# Side-chain edits at the interface of a minibinder and a peptidase M15A domain

The target is a peptidase M15A C-terminal domain-containing protein, and the sequence used here may represent just one domain of it.

Target sequence: MKLSENFTLDELVKSQTAIRRGIKNEPNAEEIAALKALAENVLQPIRDYFKRPVVITSGFRGEELNHLTGGSVTSQHCLGEAGDLEIPGVSNFEIAKWVEKRLIFDQCILEFYTPGQPNSGWVHVSYTTKRKNRKQTLTAYRQGSATVYKPGLTP

The site on the target spans helices bearing Gln16, Thr17, Arg20, Arg21 and Thr69, strands bearing Thr57, Ser58, Asp84, Glu111 and Trp122, and loops bearing Ser15, Arg61 and Phe112. The binder is a 67-residue minibinder with three helices.

Starting design: MKKYNENLNDEDIHKEFMVFVDKKYGGRKVSKKTLKELVAEFLKEIGEYSEENFDYFFDKMKGIFLQ

Each variant is made from, and compared with, the best design so far, called the template. All structures are computed, and every effect on binding is a judgement drawn from a prediction model's assessment of the interface, not a measurement.

## 1. E6Q and D12L

The first variant combines E6Q, in the binder's N-terminal loop, with D12L, in helix 1, and predicted affinity is essentially unchanged. Asp12 hydrogen-bonds to target Ser15 and forms a salt bridge with Arg61. Leucine exchanges these for packing against target Thr17, Arg61 and Leu65, while still touching Thr69. Position 6 only grazes target Gln16 in either form. Nonpolar contact may offset the lost polar bonds, although the edits are not separated. The starting design remains the template.

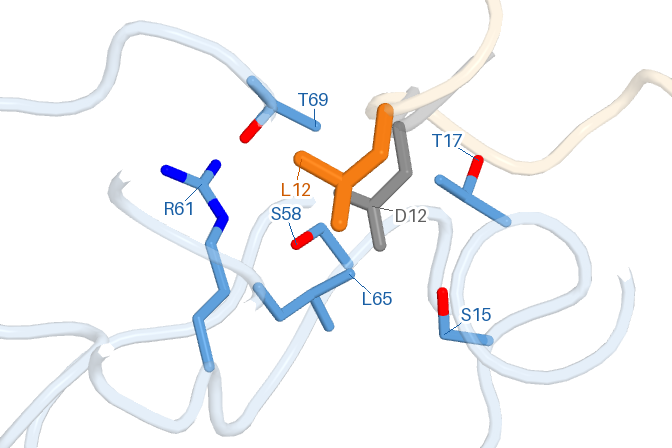
D12L among target Ser15, Thr17, Arg61, Leu65 and Thr69, with the old side chain gray, the new one orange and target residues blue. In every panel, a dashed line is a polar contact in that particular model; the description keeps to bonds found in a majority of the models.

## 2. E11K

Reversing a charge in helix 1 with E11K leaves predicted binding about the same. Glu11 pairs with target Arg61 but also lies near the acidic Asp84 and Glu111. Lysine keeps the backbone hydrogen bond to target Thr57 and the packing against Thr57 and Trp122, yet forms no salt bridge. Removing attraction and repulsion together may roughly cancel out. The edit is not kept.

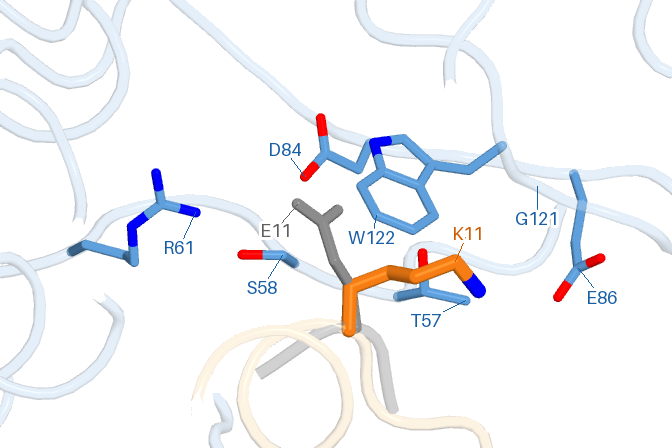
E11K with target Thr57, Ser58, Arg61, Asp84 and Trp122.

## 3. D12H

With D12H in helix 1, the binder is predicted to bind far more tightly. Histidine gives up the salt bridge to target Arg61 but retains a hydrogen bond to Ser15, adds another to Ser58, and rests against both serines, Arg61, Leu65 and Thr69. Its backbone also bonds to target Thr17. The imidazole ring probably suits this partly polar niche because it combines hydrogen bonding, which leucine's side chain lacks, with a broader surface than aspartate offers. This variant becomes the template.

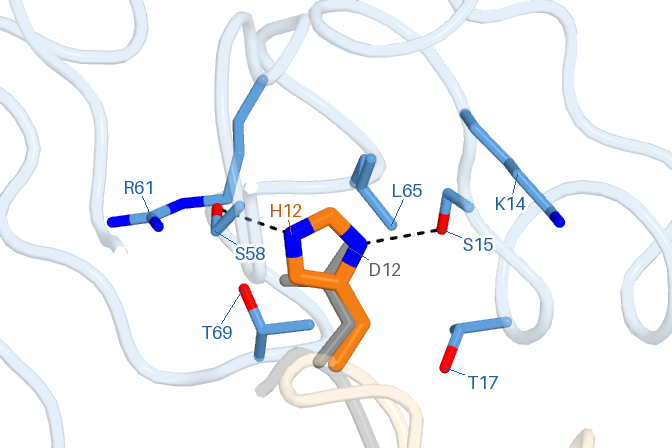
D12H with target Ser15, Thr17, Ser58, Arg61, Leu65 and Thr69.

## 4. K15M

K15M lies one turn further along helix 1, and predicted affinity rises. The binder's Lys15 touches target Thr69 and Trp122 while holding its positive charge close to Arg61. Methionine lies against Thr69 and Arg61 itself, suggesting that a long, neutral side chain fills this space without the repulsion. The edit joins D12H in the template.

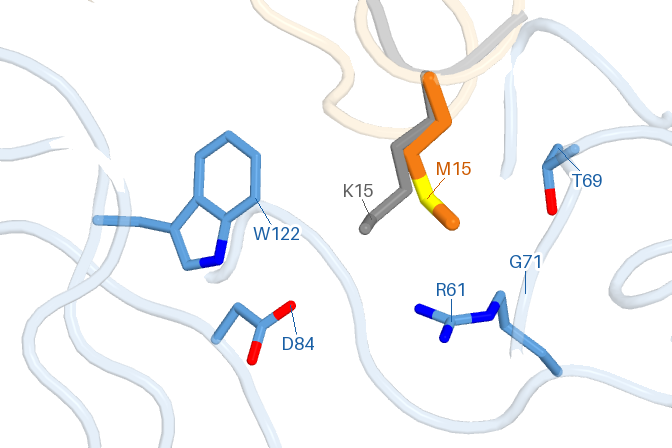
K15M with target Arg61, Thr69 and Trp122.

## 5. E11K alongside His12 and Met15

E11K, repeated on the current template, is now expected to give a weaker binder. Lysine gains a salt bridge with target Asp84, but it sits near the positive Arg61 and loses glutamate's hydrogen bonds to Thr57 and contact with Ser58. These costs appear to outweigh the new ion pair, and the template keeps Glu11.

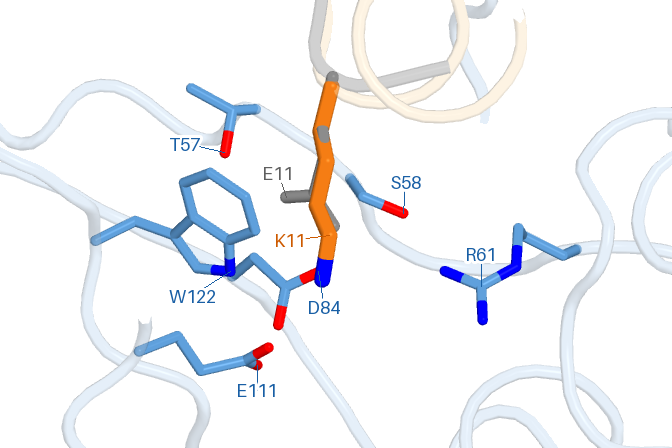
E11K with target Thr57, Arg61, Asp84, Glu111 and Trp122.

## 6. D10N

D10N neutralizes the loop residue just before helix 1, and predicted affinity falls. Asp10 nestles against target Ser15 and Gln16 and hydrogen-bonds to the Gln16 backbone, whereas asparagine only brushes Gln16. The binder's neighbouring Glu11 also loses its backbone bond to target Thr57. The carboxylate may therefore help to seat the start of the helix, and it is retained.

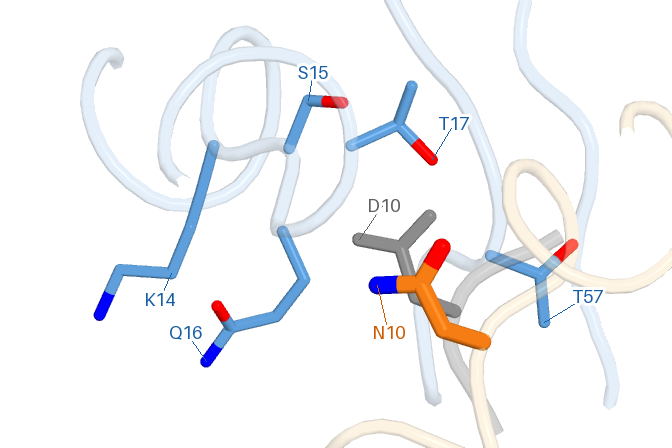
D10N with target Ser15, Gln16, Thr17 and Thr57.

## 7. H12D

H12D restores the original residue in helix 1, and the variant is predicted to bind far more weakly. Aspartate still bonds to target Ser15, but the hydrogen bonds to Ser58 and Thr17 and the packing against Arg61 disappear. The reversal supports the reading of variant 3 and indicates that histidine still matters with Met15 present. His12 stays.

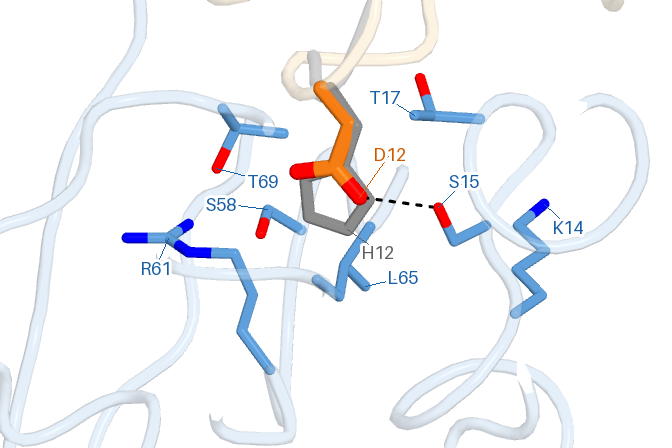
H12D with target Ser15, Thr17, Ser58, Arg61 and Thr69.

## 8. E11Y and V19Q

When E11Y and V19Q are made together in helix 1, predicted affinity falls sharply. Tyrosine preserves the backbone bond to target Thr57 but loses glutamate's additional bond to that residue and its contact with Asp84. Gln19 reaches the backbone of target Leu68, where valine only skimmed Thr69 and Gly70. Nearby, the binder's Asp10 no longer packs against target Ser15 and Gln16, and His12 loses its bond to target Thr17. The bulky ring may shift the helix, but neither edit can be blamed alone. Both are discarded.

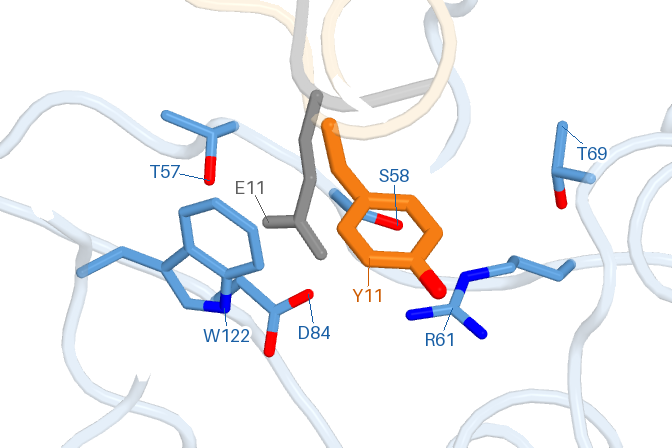
E11Y with target Thr57, Ser58, Arg61, Asp84 and Trp122.

## 9. M18L and I46V

Pairing M18L in helix 1 with I46V in helix 2 is expected to produce a much weaker binder. Met18 leans on target Phe112, which the shorter, branched leucine scarcely reaches, while position 46 stays against target Arg20. The binder's Glu11 also loses its backbone bond to target Thr57. Reduced reach at position 18 is a plausible cause, though the pairing leaves this unresolved. The template is unchanged.

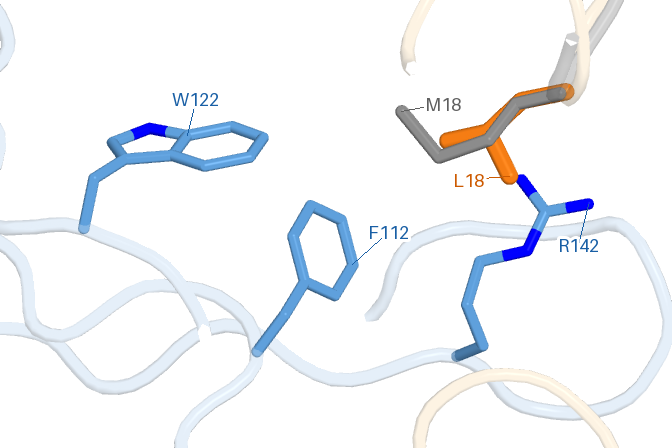
M18L with target Phe112, Trp122 and Arg142.

## 10. E16D

E16D shortens an acidic side chain in helix 1, and predicted affinity falls steeply. The binder's Glu16 hydrogen-bonds to target Thr17 and forms salt bridges with Arg20 and Arg21. The variant cannot be placed reliably on the target, so its contacts are unknown. Because the charge is conserved, the result suggests that glutamate's length matters, perhaps along with its greater preference for helices. Glu16 is retained.

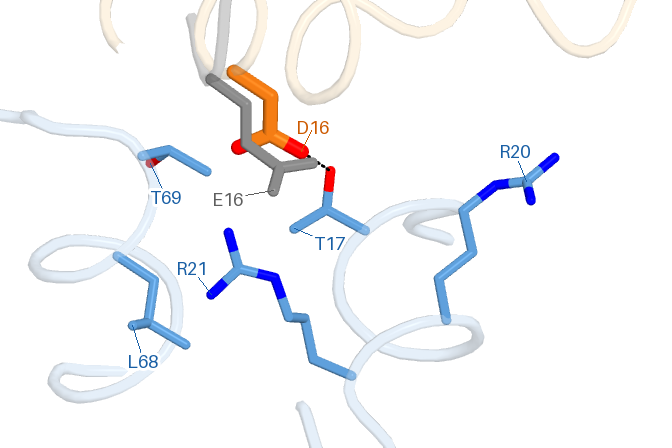
The E16D position with target Thr17, Arg20 and Arg21.

## 11. N9L

The loop edit N9L makes no appreciable difference to predicted affinity. Asn9 hydrogen-bonds to target Glu86, whereas leucine makes only glancing contact with Val55, Thr57 and Glu86. That bond seems dispensable, or is offset by new ones from binder Asn7 to target Gln16 and from binder Asp22 to target Ser145. The edit is not carried forward.

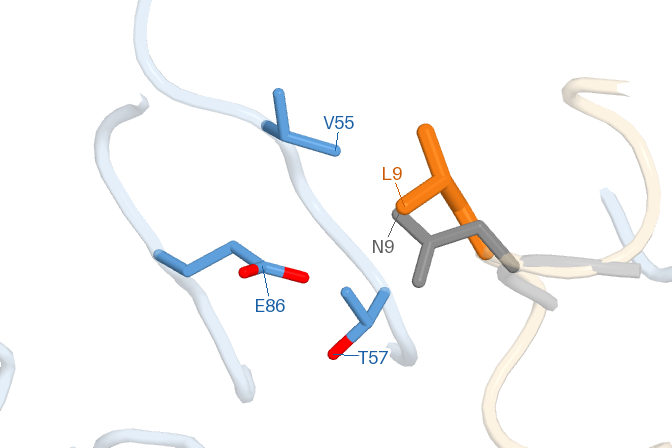
N9L with target Val55, Thr57 and Glu86.

## 12. E11K and H14M

E11K, accompanied by H14M in the same helix, yields a variant predicted to bind more tightly. Where Glu11 faced the like charge of target Asp84, Lys11 forms salt bridges with Asp84 and Glu111 and keeps the backbone bond to Thr57. Met14 packs against target Trp122, which His14 hardly touched, and the binder's Ile64 also meets that ring.

E11K alone lowers predicted affinity on this same template, so Met14 makes the difference, possibly by settling the helix where lysine can reach the acidic patch. H14M is not tested alone, which leaves lysine's own contribution uncertain. Both edits enter the template.

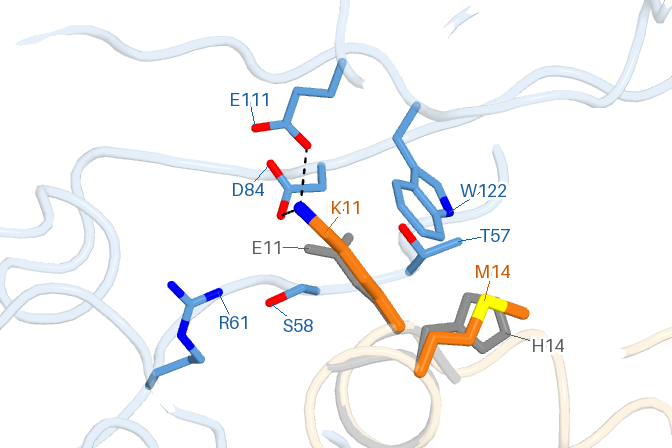
E11K and H14M with target Thr57, Asp84, Glu111 and Trp122.

## 13. I13L

Predicted affinity holds steady with I13L in helix 1. Both isomers lie against target Gln16, although the backbone hydrogen bond to Thr17 is absent with leucine. Either aliphatic shape appears adequate here, and the template keeps Ile13.

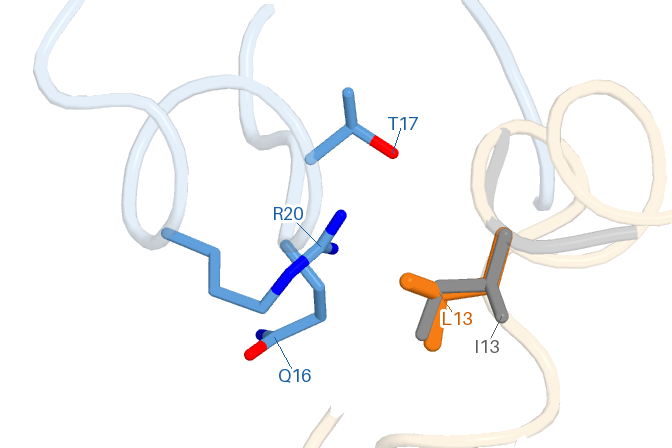
I13L with target Gln16, Thr17 and Arg20.

## 14. D10L and E16Q

D10L in the loop and E16Q in helix 1 each remove a carboxylate, and the variant is expected to be a far weaker binder. No dependable bound structure emerges. In the template, Asp10 bonds to the backbone of target Gln16, and Glu16 pairs with target Arg20 and Arg21. Leucine's side chain cannot hydrogen-bond and glutamine cannot form salt bridges, so either edit could contribute, consistent with variants 6 and 10. Neither is kept.

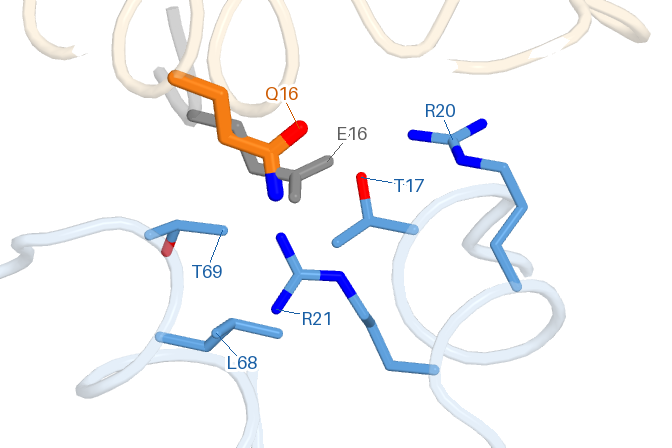
The E16Q position with target Thr17, Arg20 and Arg21.

## 15. E6F

E6F places an aromatic ring in the N-terminal loop, and the binder is predicted to bind more weakly. Neither residue makes lasting contact with the target. Elsewhere, binder His12 loses its packing against target Ser15, and binder Ile13 its backbone bond to target Thr17. Direct contacts do not explain this result, and Glu6 stays.

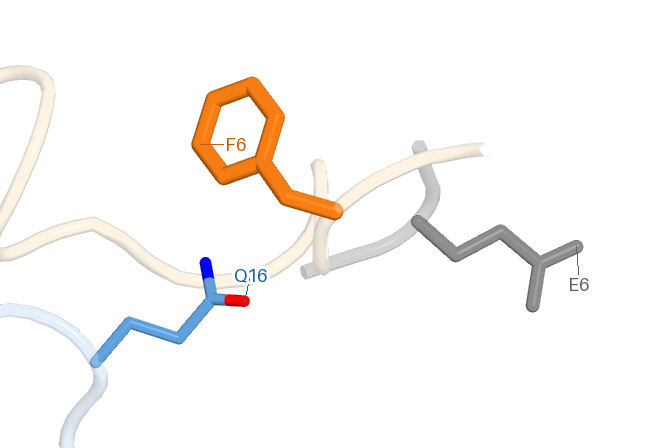
E6F with target Gln16, the old binder superimposed on the new pose.

## 16. G63A

G63A adds a methyl group in helix 3 and leaves predicted affinity much as it was. Glycine lightly touches target Thr114, and alanine additionally skims Phe112, Gln117 and Ser120. These contacts are probably too slight to matter, and the edit is not adopted.

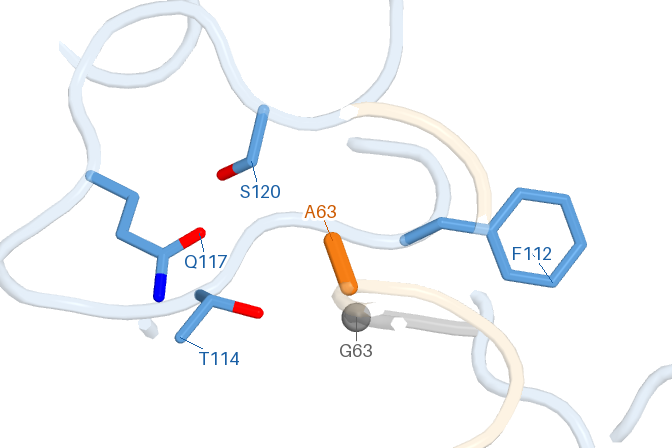
G63A with target Phe112, Thr114, Gln117 and Ser120.

## The final design and what the target asks of a binder

The best design is variant 12, which carries E11K, D12H, H14M and K15M. Its interface is modelled with confidence, and it is predicted to bind far more tightly than the starting design.

Final sequence: MKKYNENLNDKHIMMEFMVFVDKKYGGRKVSKKTLKELVAEFLKEIGEYSEENFDYFFDKMKGIFLQ

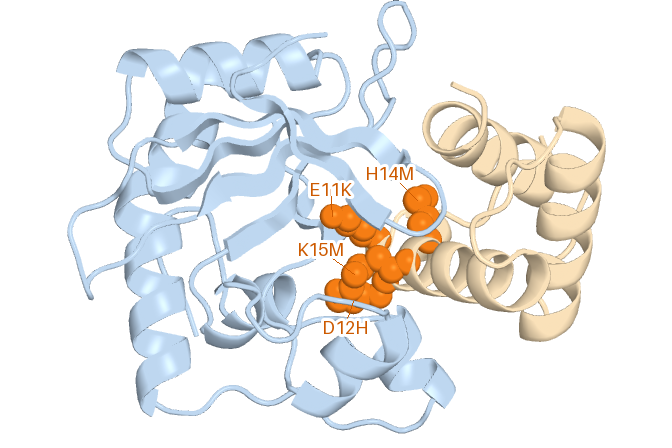
The final complex, with the target pale blue, the binder pale orange and side chains that differ from the start as orange spheres.

The predictions favor an interface carried by helix 1 and the loop residue just before it. The clearest preferences are histidine at binder position 12, bonding to target Ser15 and Ser58, and glutamate at 16, reaching target Thr17, Arg20 and Arg21. Aspartate is favored at 10, against the backbone of target Gln16, and neutral methionine at 15, beside target Arg61. Lysine at 11, facing target Asp84 and Glu111, is favored only when accompanied by methionine at 14, against target Trp122. The binder's hydrophobic Met18, Ile64 and Phe65 extend the modelled interface across target Trp122, Phe112 and Arg142, although positions 64 and 65 are untested.

The predictions argue against aspartate at 12 or 16, asparagine at 10, lysine at 15 and phenylalanine at 6, and against the pairs E11Y with V19Q, M18L with I46V, and D10L with E16Q. Overall, they favor side chains whose length and shape fit the site as well as their charge does, and which leave the start of helix 1 bonded to the backbone of target Thr57.